User: The target is a HIT domain-containing protein from bacteria.
Target sequence: MNDSTSDCVFCRIVAGTLPACRVYENPHILAFMDINPVIKGHTLVIPKAHYDPITRTPDEVLVHVITAVRHVATAVWTGLKADGLNVTQANGAVAGQCVPHIHFHVIPRYENSDNPRNWIPGKYASTAEMETFADRIRRALPTGT
Starting binder sequence: MKKKMTVDEYQKFFFKFIFKDKLKKGKKYKFKVTLKDEKGKTKTITAYIKNRSELLLLYYLVQWEINNGFDGDVEVEIEPELLN

Predicted complex (target, then binder):
């Protein structure tokens, strides 16, 4: 019941019944902008299939996920001109996981920022602003991936 | 309960609610979240919540509207639903 795909936020995003600002997609993977960004440009990479936690996720799915993480991370780094980035994945509420559907965070970091290393949620000023970050990431993705 | 708060306060309140497991087993709650844009236009999202997954869905819908310009003060009303 609690892990039903019909109630899962990320499954609904995959299905298109919740809006999201998508940046990358293939048959197995969806990447989209986090709407509570730690820093603007914060991107999520998920398998389309519902798995949680990482210890119950098939190897084949994990290979697809980590390969997509590398592509998205490259695009975030170059497209947003980041000075660095975090790639993180949490399992369970005690580790800070909110949505029980495996997801990797790709978070750009900048030397000239206040460097918020905590969980203080942020926001975009508009969906149009969020789309500008998404466009910069999309443009930095390799053609044909 | 019924409370008016900033977006920042709402986000902290909601995460504390989720992580502290404030939802009692076997109970339903009516959540009513009223948002306001900078012109004073309001939007209300009502949800009936009985588990953490439904709470997260509500949060996502609210956050989407906040990012869409409804980022004025947030009014949150929560009440237990009477069971028949």
């Amino acid at each position: 019941m609690n892990d039903s795909t019909s109630d899962c936020v990320f499954c609904r995003i995959v299905a298109g019944t919740l809006p999201a600002c998508r940046v990358y997609e293939n048959p197995h993977i969806l990447a989209f902008m986090d709407i509570n960004p730690v820093i603007k440009g914060h991107t999520l990479v998920i398998p389309k299939a519902h798995y949680d936690p990482i210890t119950r996720t098939p190897d084949e799915v994990l290979v697809h996920v980590i390969t997509a993480v590398r592509h998205v991370a490259t695009a975030v780094w170059t497209g947003l001109k980041a000075d660095g980035l975090n790639v993180t994945q949490a399992n369970g509420a005690v580790a800070g996981q909110c949505v029980p559907h495996i997801h990797f965070h790709v978070i750009p970091r900048y030397e000239n920022s206040d460097n918020p290393r905590n969980w203080i949620p942020g926001k975009y000023a508009s969906t149009a602003e969020m789309e500008t970050f998404a466009d910069r990431i999309r443009r930095a993705l390799p053609t044909g991936t | 309960m019924k409370k008016k708060m900033t977006v920042d306060e709402y986000q902290k309140f909601f995460f504390k609610f989720i992580f502290k497991d404030k939802l009692k087993k076997g109970k339903k709650y009516k959540f009513k979240v009223t948002l306001k844009d900078e012109k004073g236009k309001t939007k209300t999202i009502t949800a009936y919540i009985k588990n953490r997954s439904e709470l997260l869905l509500l949060y996502y819908l609210v956050q989407w509207e906040i990012n869409n310009g409804f980022d004025g003060d947030v009014e949150v009303e929560i009440e237990p639903e009477l069971l028949n």
Every structure and outcome here is computed, from predicted complexes scored at the binding interface, and none is measured. The first swap is F19S, on helix 1 of the binder. Is this variant predicted to bind more tightly or more loosely than the reference, meaning the best design so far?

Reply: Neither; it is predicted to bind about as well. F19 packs on the target's A93 and C98, while S19 makes no steady contact with the target. Since a large aromatic ring can go at no predicted cost, that packing probably contributes little. The reference stays as it is.

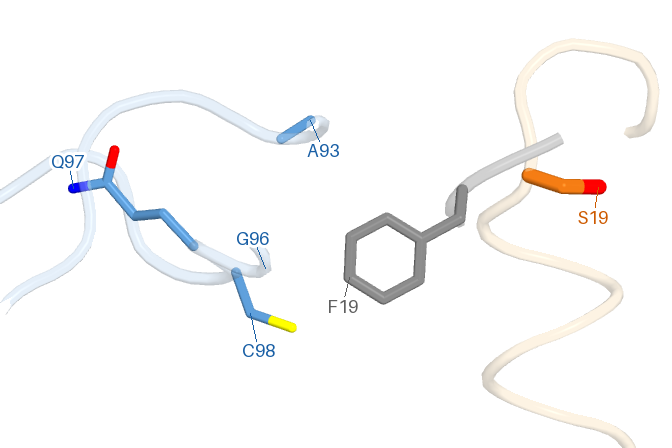
Close-up of F19S, with the old side chain gray, the new one orange and the target's A93, G96, Q97 and C98 blue. Only one of the repeated predictions is pictured each time, with dashes for its possible hydrogen bonds; some don't hold up in repeat predictions, and the text doesn't count them.

User: The next step is Q63E, on helix 2 of the binder. Does this swap tend to improve or spoil predicted binding?

Reply: It seems to do neither. The Q63 side chain hydrogen-bonds to N36 and to the backbone of I35 on the target, and packs on both residues. E63 keeps the bond to N36 and the packing on I35, but loses the rest, and the binder's Y59 stops packing on N36. The contacts that remain are apparently enough. The swap is not carried forward.

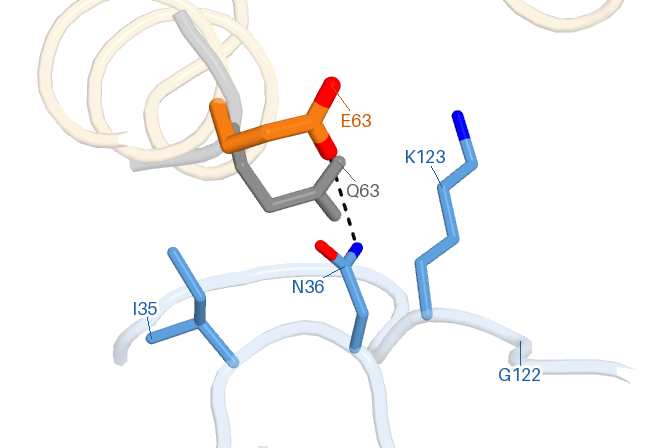
Close-up of Q63E with the target's I35, N36, G122 and K123.

User: Now L57H, also on helix 2. Is it expected to weaken or strengthen the binder's grip?

Reply: Neither; the predicted grip is essentially unchanged. L57 packs on the target's D7, V9 and R12. H57 gives up D7 and V9, but hydrogen-bonds to R12 and packs on R12 and L18. The new polar contact may make up for the lost greasy ones. L57 stays in the reference.

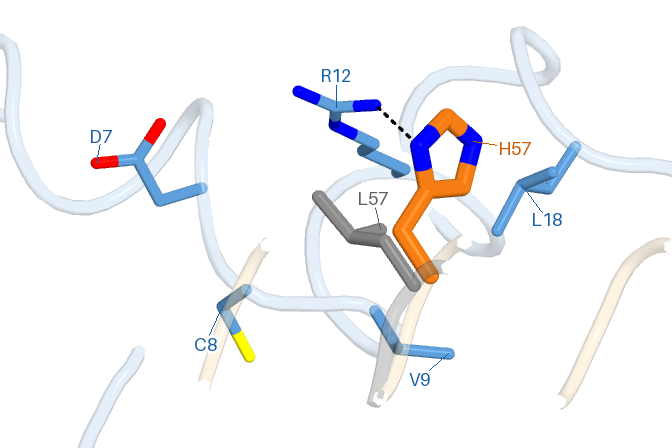
Close-up of L57H with the target's D7, C8, V9, R12 and L18.

User: Back to helix 1. True or false: the F19L variant is predicted to outperform the reference.

Reply: False, the two are predicted to tie. L19 only grazes the target's A93 and loses C98, while the binder's Q11 picks up a hydrogen bond to the backbone of G122. As with F19S, shrinking this side chain costs nothing noticeable, so the position looks tolerant. F19 stays.

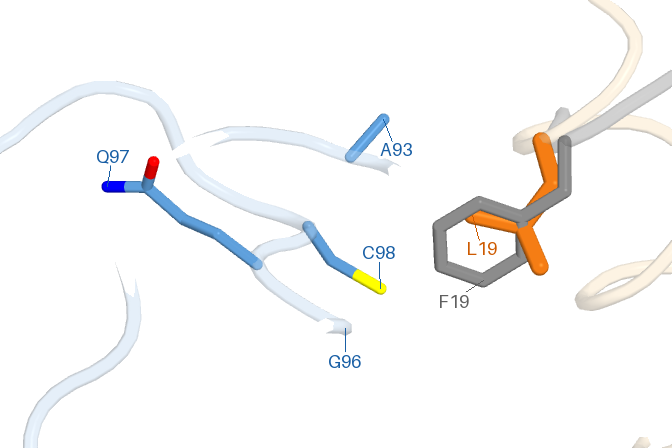
Close-up of F19L with the target's A93, G96, Q97 and C98.

User: The next step makes two swaps together on helix 2, S53N and E54R. Is the pair a predicted gain of affinity?

Reply: Yes, predicted affinity improves. E54 sits close to the target's D7, negative beside negative. R54 packs on D7 and forms a salt bridge with it, although it also lies near the positive R12. N53 packs on D7 just as S53 does. The reversed charge is a plausible source of the gain, but this step doesn't separate the two swaps. Both join the reference.

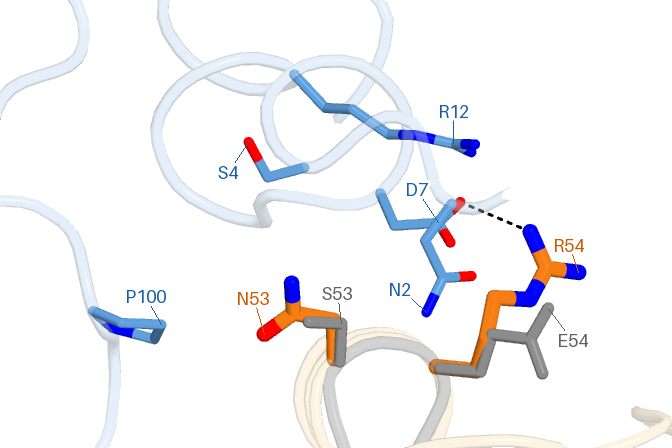
Close-up of S53N and E54R with the target's N2, S4, D7, R12 and P100.

User: From that new reference, take R54F and L56H together. Is the variant predicted to bind more tightly or more loosely?

Reply: More loosely, by prediction. F54 still packs on the target's D7 but can't form the salt bridge. L56 packs on C98; H56 does too, adding V99 and a hydrogen bond to the C98 backbone. The binder's F15 and W64 also gain packing, on P121 and on T127 and M130. Losing the charge pairing with D7 may outweigh all this, though the pair can't be split. Neither swap is kept.

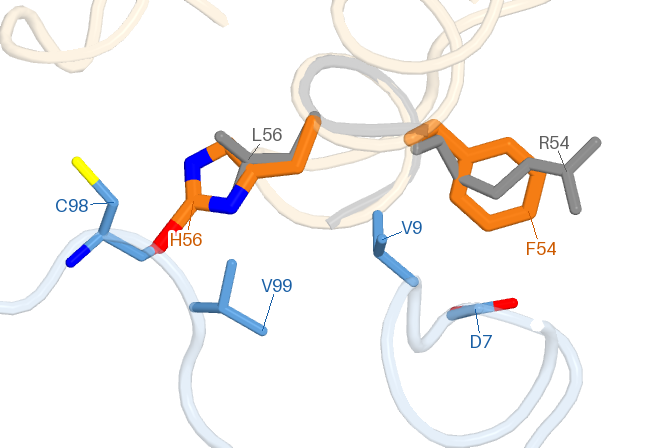
Close-up of R54F and L56H, the old binder laid onto the new pose, with the target's D7, V9, C98 and V99.

User: Position 57 again, this time L57V. Does it tend to improve or spoil predicted binding?

Reply: It seems to do neither. The shorter V57 loses L57's packing on the target's D7, keeps V9 and R12, and adds L18. Nearby, the binder's N51 gains a hydrogen bond to D7. One greasy side chain replaces another, and the small losses and gains may simply cancel. L57 stays.

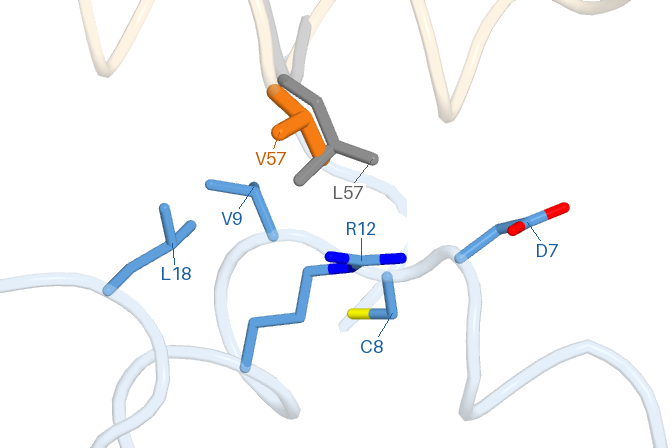
Close-up of L57V with the target's D7, C8, V9, R12 and L18.

User: Next, N51L, in a binder loop, together with L57K on helix 2. Are they expected to weaken or strengthen the grip?

Reply: They are expected to weaken it. Residue 51 only brushes the target's D7 either way. K57 loses D7 and V9, packs on R12 and L18, and brings its positive charge close to the positive R12. The binder's L56 also loses its packing on C98, while F15 gains P121 and W64 gains T127 and M130. Repulsion at R12 is a likely cost, but the two swaps are not tested apart. The reference is unchanged.

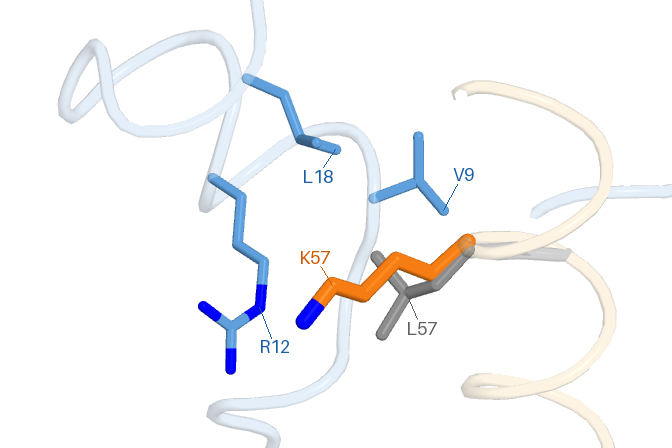
Close-up of L57K, the old binder laid onto the new pose, with the target's V9, R12 and L18.

User: True or false: with R52F and L56Y together, both on helix 2, the variant is predicted to outperform the reference.

Reply: False, it is predicted to underperform. The R52 side chain hydrogen-bonds to the backbone of the target's C98; F52 can only pack there. Y56 keeps L56's packing on C98 and adds V9 and V99, and the binder's L57 gains L18. So the variant has more packing yet ranks worse, perhaps because the polar bond at C98 is gone. The pair leaves the blame unassigned, and both swaps are dropped.

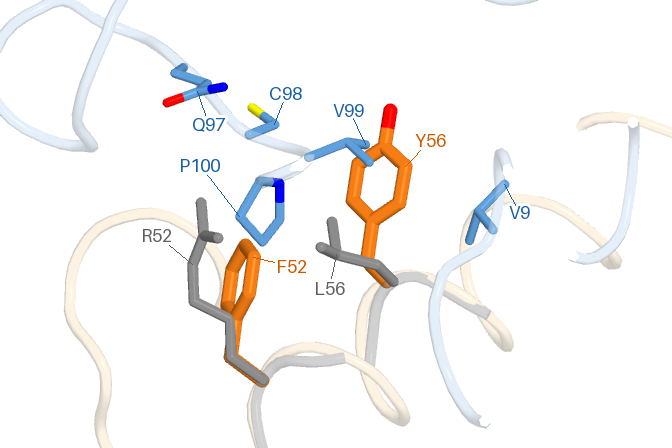
Close-up of R52F and L56Y with the target's V9, Q97, C98, V99 and P100.

User: Now N67R, toward the end of helix 2. Is it a predicted gain of affinity?

Reply: No, predicted affinity is unchanged. The N67 side chain hydrogen-bonds to the backbone of the target's I35. R67 packs on I35 instead, and its own backbone hydrogen-bonds to T127. The binder's W64 gains packing on T127 and M130, and N68 gains a hydrogen bond to T127. The new contacts may only offset the lost one. N67 stays.

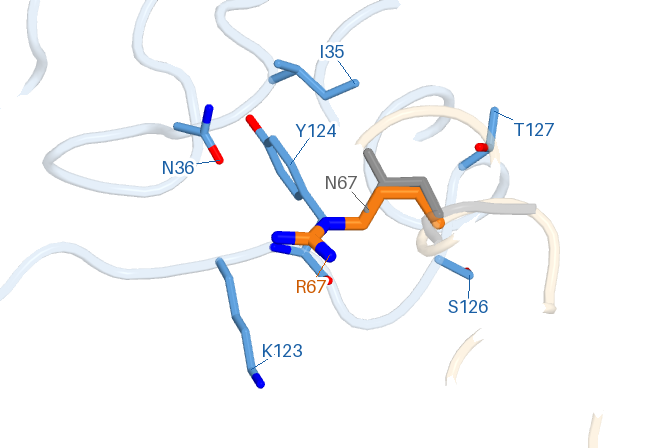
Close-up of N67R, the old binder laid onto the new pose, with the target's I35, N36, K123, Y124, S126 and T127.

User: The next step pairs R52H with Y60F, both on helix 2. Is the variant predicted to bind more tightly or more loosely than the reference?

Reply: More loosely, by prediction. H52 barely reaches the target's C98, so R52's bond to that backbone is lost. Y60 packs on V9, I13, L18 and I35 and hydrogen-bonds to the backbone of P19. F60 keeps the packing and adds P19, but has no hydroxyl to make the bond. Two lost hydrogen bonds probably explain the drop, in unknown shares. Neither swap is kept.

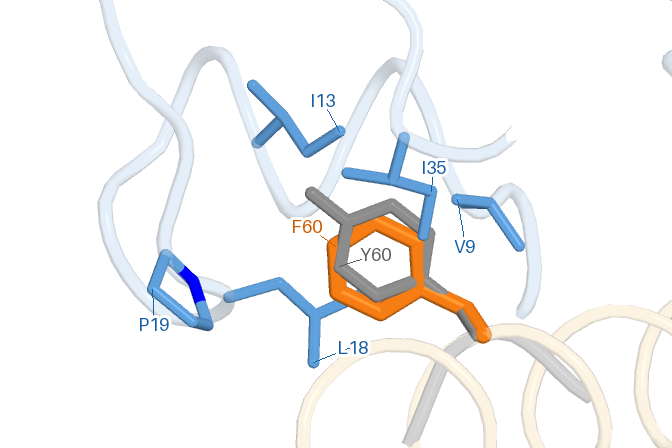
Close-up of Y60F, the old binder laid onto the new pose, with the target's V9, I13, L18, P19 and I35.

User: Position 67 again, now N67L. Does it tend to improve or spoil predicted binding?

Reply: It is predicted to improve it. L67 gives up N67's side-chain hydrogen bond to the I35 backbone, but packs on the target's I35, Y124, S126 and T127, with a backbone-to-backbone hydrogen bond to T127. Elsewhere on the binder, D8 forms a salt bridge with K123, and W64 packs on T127 and M130. A greasy side chain probably uses this surface better than a polar one. As the only swap in the step, N67L earns the credit and joins the reference.

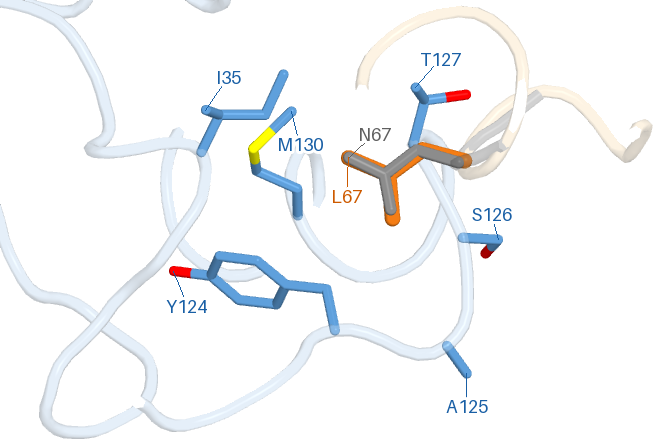
Close-up of N67L, the old binder laid onto the new pose, with the target's I35, Y124, A125, S126, T127 and M130.

User: Take Y60V and N68L together on helix 2. Are they expected to weaken or strengthen the grip?

Reply: They are expected to weaken it. V60 packs only on the target's V9 and L18, losing I13, I35 and the hydrogen bond to the P19 backbone. L68 packs on T127 where N68 hydrogen-bonds to it. W64 gains a bond to the P19 backbone. Valine is probably too small, and lacks the hydroxyl, to replace tyrosine, but N68L may share the blame. The reference keeps Y60 and N68.

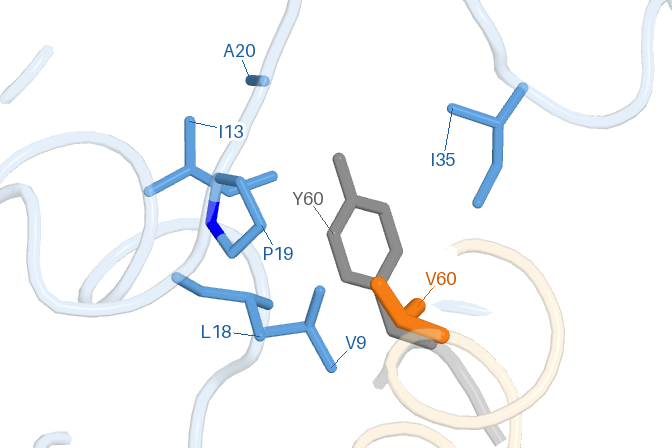
Close-up of Y60V with the target's V9, I13, L18, P19, A20 and I35.

User: True or false: with L57I and N68E together, the variant is predicted to outperform the reference.

Reply: True, it is predicted to outperform it. I57 keeps L57's packing on the target's D7, V9 and R12 and adds C8. E68 keeps N68's hydrogen bond to T127 and packs on it as well. The binder's N51 gains a hydrogen bond to D7. Both sites keep their chemical character while touching more of the target, which may be why the pair helps; their shares are unknown. Both swaps join the reference.

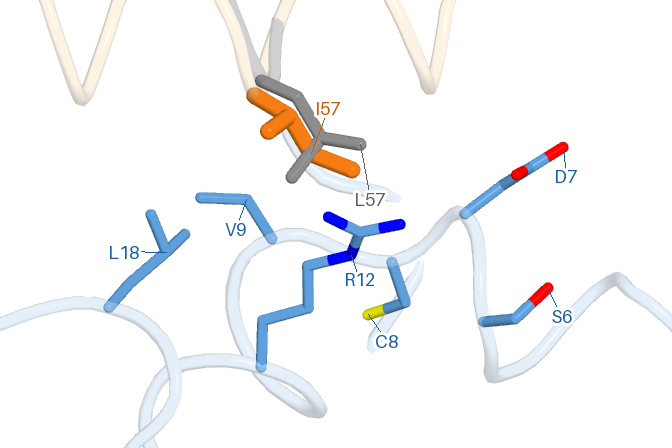
Close-up of L57I with the target's S6, D7, C8, V9, R12 and L18.

User: Now I57L with L67N, which returns both positions to earlier residues. Is the pair a predicted gain of affinity?

Reply: No, it is predicted to reduce affinity. L57 loses C8, and N67 keeps only the backbone bond to the target's T127, without L67's packing. D8's salt bridge with K123, N51's bond to D7 and E68's packing on T127 also go, while Y59 and Q63 gain contacts with N36. Losing the greasy residue at 67 is the likelier cause, given that N67L helps on its own. I57 and L67 stay.

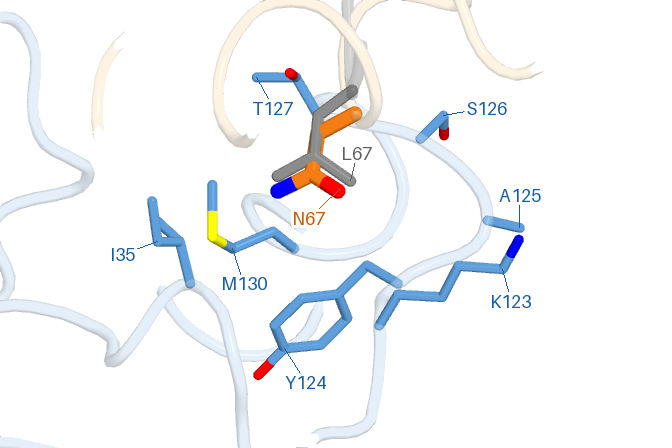
Close-up of L67N with the target's I35, K123, Y124, A125, S126, T127 and M130.

User: Next, R54E with L67V. Is the variant predicted to bind more tightly or more loosely than the reference?

Reply: More loosely, by prediction. E54 barely touches the target's D7, and the salt bridge is gone. V67 keeps I35, S126, T127 and the backbone bond but loses Y124, and E68 loses its hydrogen bond to T127. I57 gains L18, while Y59 and Q63 gain contacts with N36. Putting a negative charge back near D7 probably hurts, though the smaller V67 may too. Neither swap is kept.

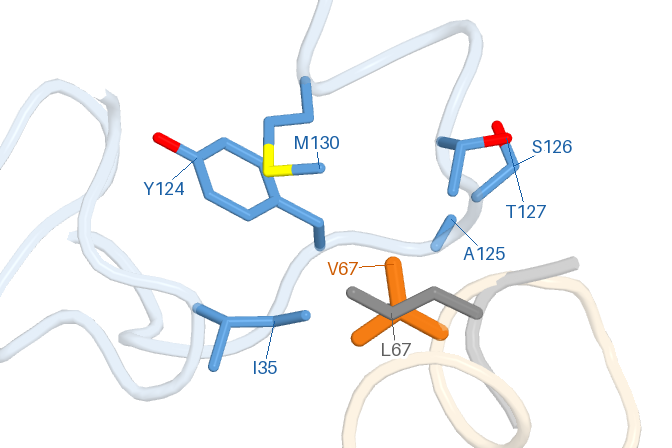
Close-up of L67V with the target's I35, Y124, A125, S126, T127 and M130.

User: On helix 1, consider Q11M. Does it tend to improve or spoil predicted binding?

Reply: It seems to do neither. Q11 only grazes the target's N36 and K123, and M11 only grazes N36. With so little contact either way, the side chain here probably matters little. Q11 stays.

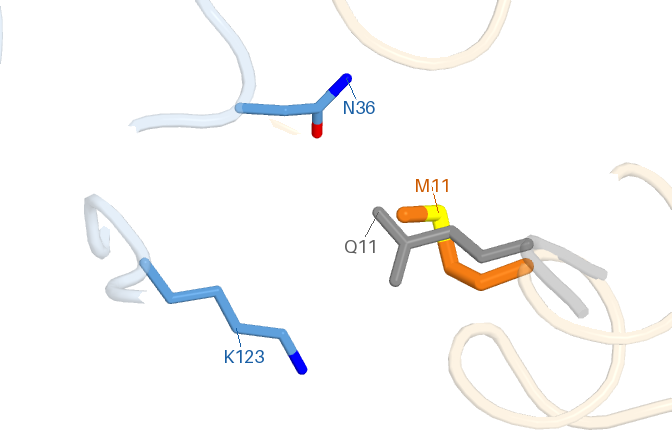
Close-up of Q11M with the target's N36 and K123.

User: And L61M, on helix 2. Is it expected to weaken or strengthen the grip?

Reply: It is expected to strengthen it. Yet L61 and M61 both pack on the target's L18, and no other contact changes, so the contacts don't explain the gain. This is a single swap, so the credit is its own, and M61 joins the reference.

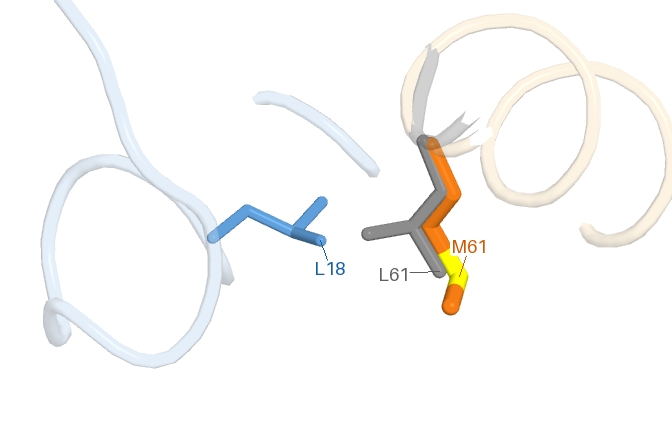
Close-up of L61M with the target's L18.

User: True or false: the F15R variant, changed on helix 1, is predicted to outperform the reference.

Reply: False, the two are predicted to tie. Neither F15 nor R15 makes steady contact with the target, which probably explains why even a change from aromatic to charged goes unnoticed. F15 stays.

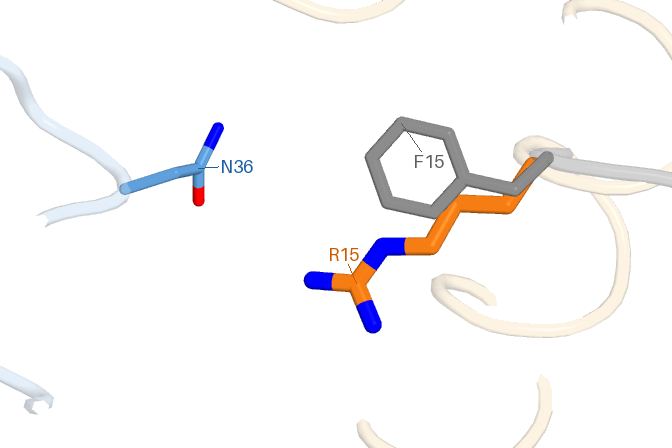
Close-up of F15R with the target's N36.

User: Which design is best overall, and what does this target want from a binder?

Reply: The best is the reference after L61M, carrying S53N, E54R, L57I, L61M, N67L and N68E. It is predicted to be far better than the starting design.
Final binder sequence: MKKKMTVDEYQKFFFKFIFKDKLKKGKKYKFKVTLKDEKGKTKTITAYIKNRNRLLILYYMVQWEILEGFDGDVEVEIEPELLN

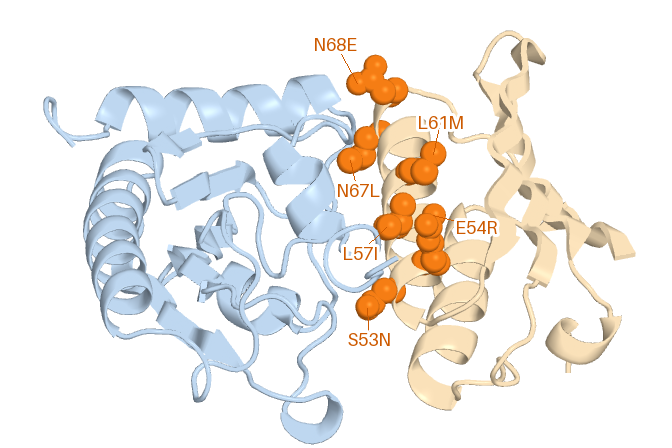
The whole final complex, target pale blue and binder pale orange, with the side chains that differ from the start as orange spheres.

Helix 2 of the binder carries most of the modelled interface. The clearest lessons come from swaps made alone: the predictions favor leucine at 67, against I35 and the 124–127 stretch, over asparagine or arginine, and methionine over leucine at 61, for reasons the contacts don't show.

Other preferences rest on paired swaps, so they are less certain. Position 54 seems to want a positive charge facing D7; phenylalanine and glutamate there both appear in weaker variants. R52, bonding to the C98 backbone, and Y60, which combines broad packing with a bond to the P19 backbone, look worth keeping, as does a greasy L56. Position 57 accepts several side chains, with isoleucine in the best design, but lysine beside R12 looks risky. At 68, a polar residue that can bond to T127 seems the better choice. W64, never changed, packs across P19, A20, I35, T127 and M130, so it is sensible to leave alone.

Positions 11, 15 and 19 tolerate the swaps tried, as does 63 with glutamate, so they offer freedom rather than grip. What the predictions advise against is negative charge near D7, positive charge near R12, and giving up hydrogen bonds to the target's backbone merely for more packing.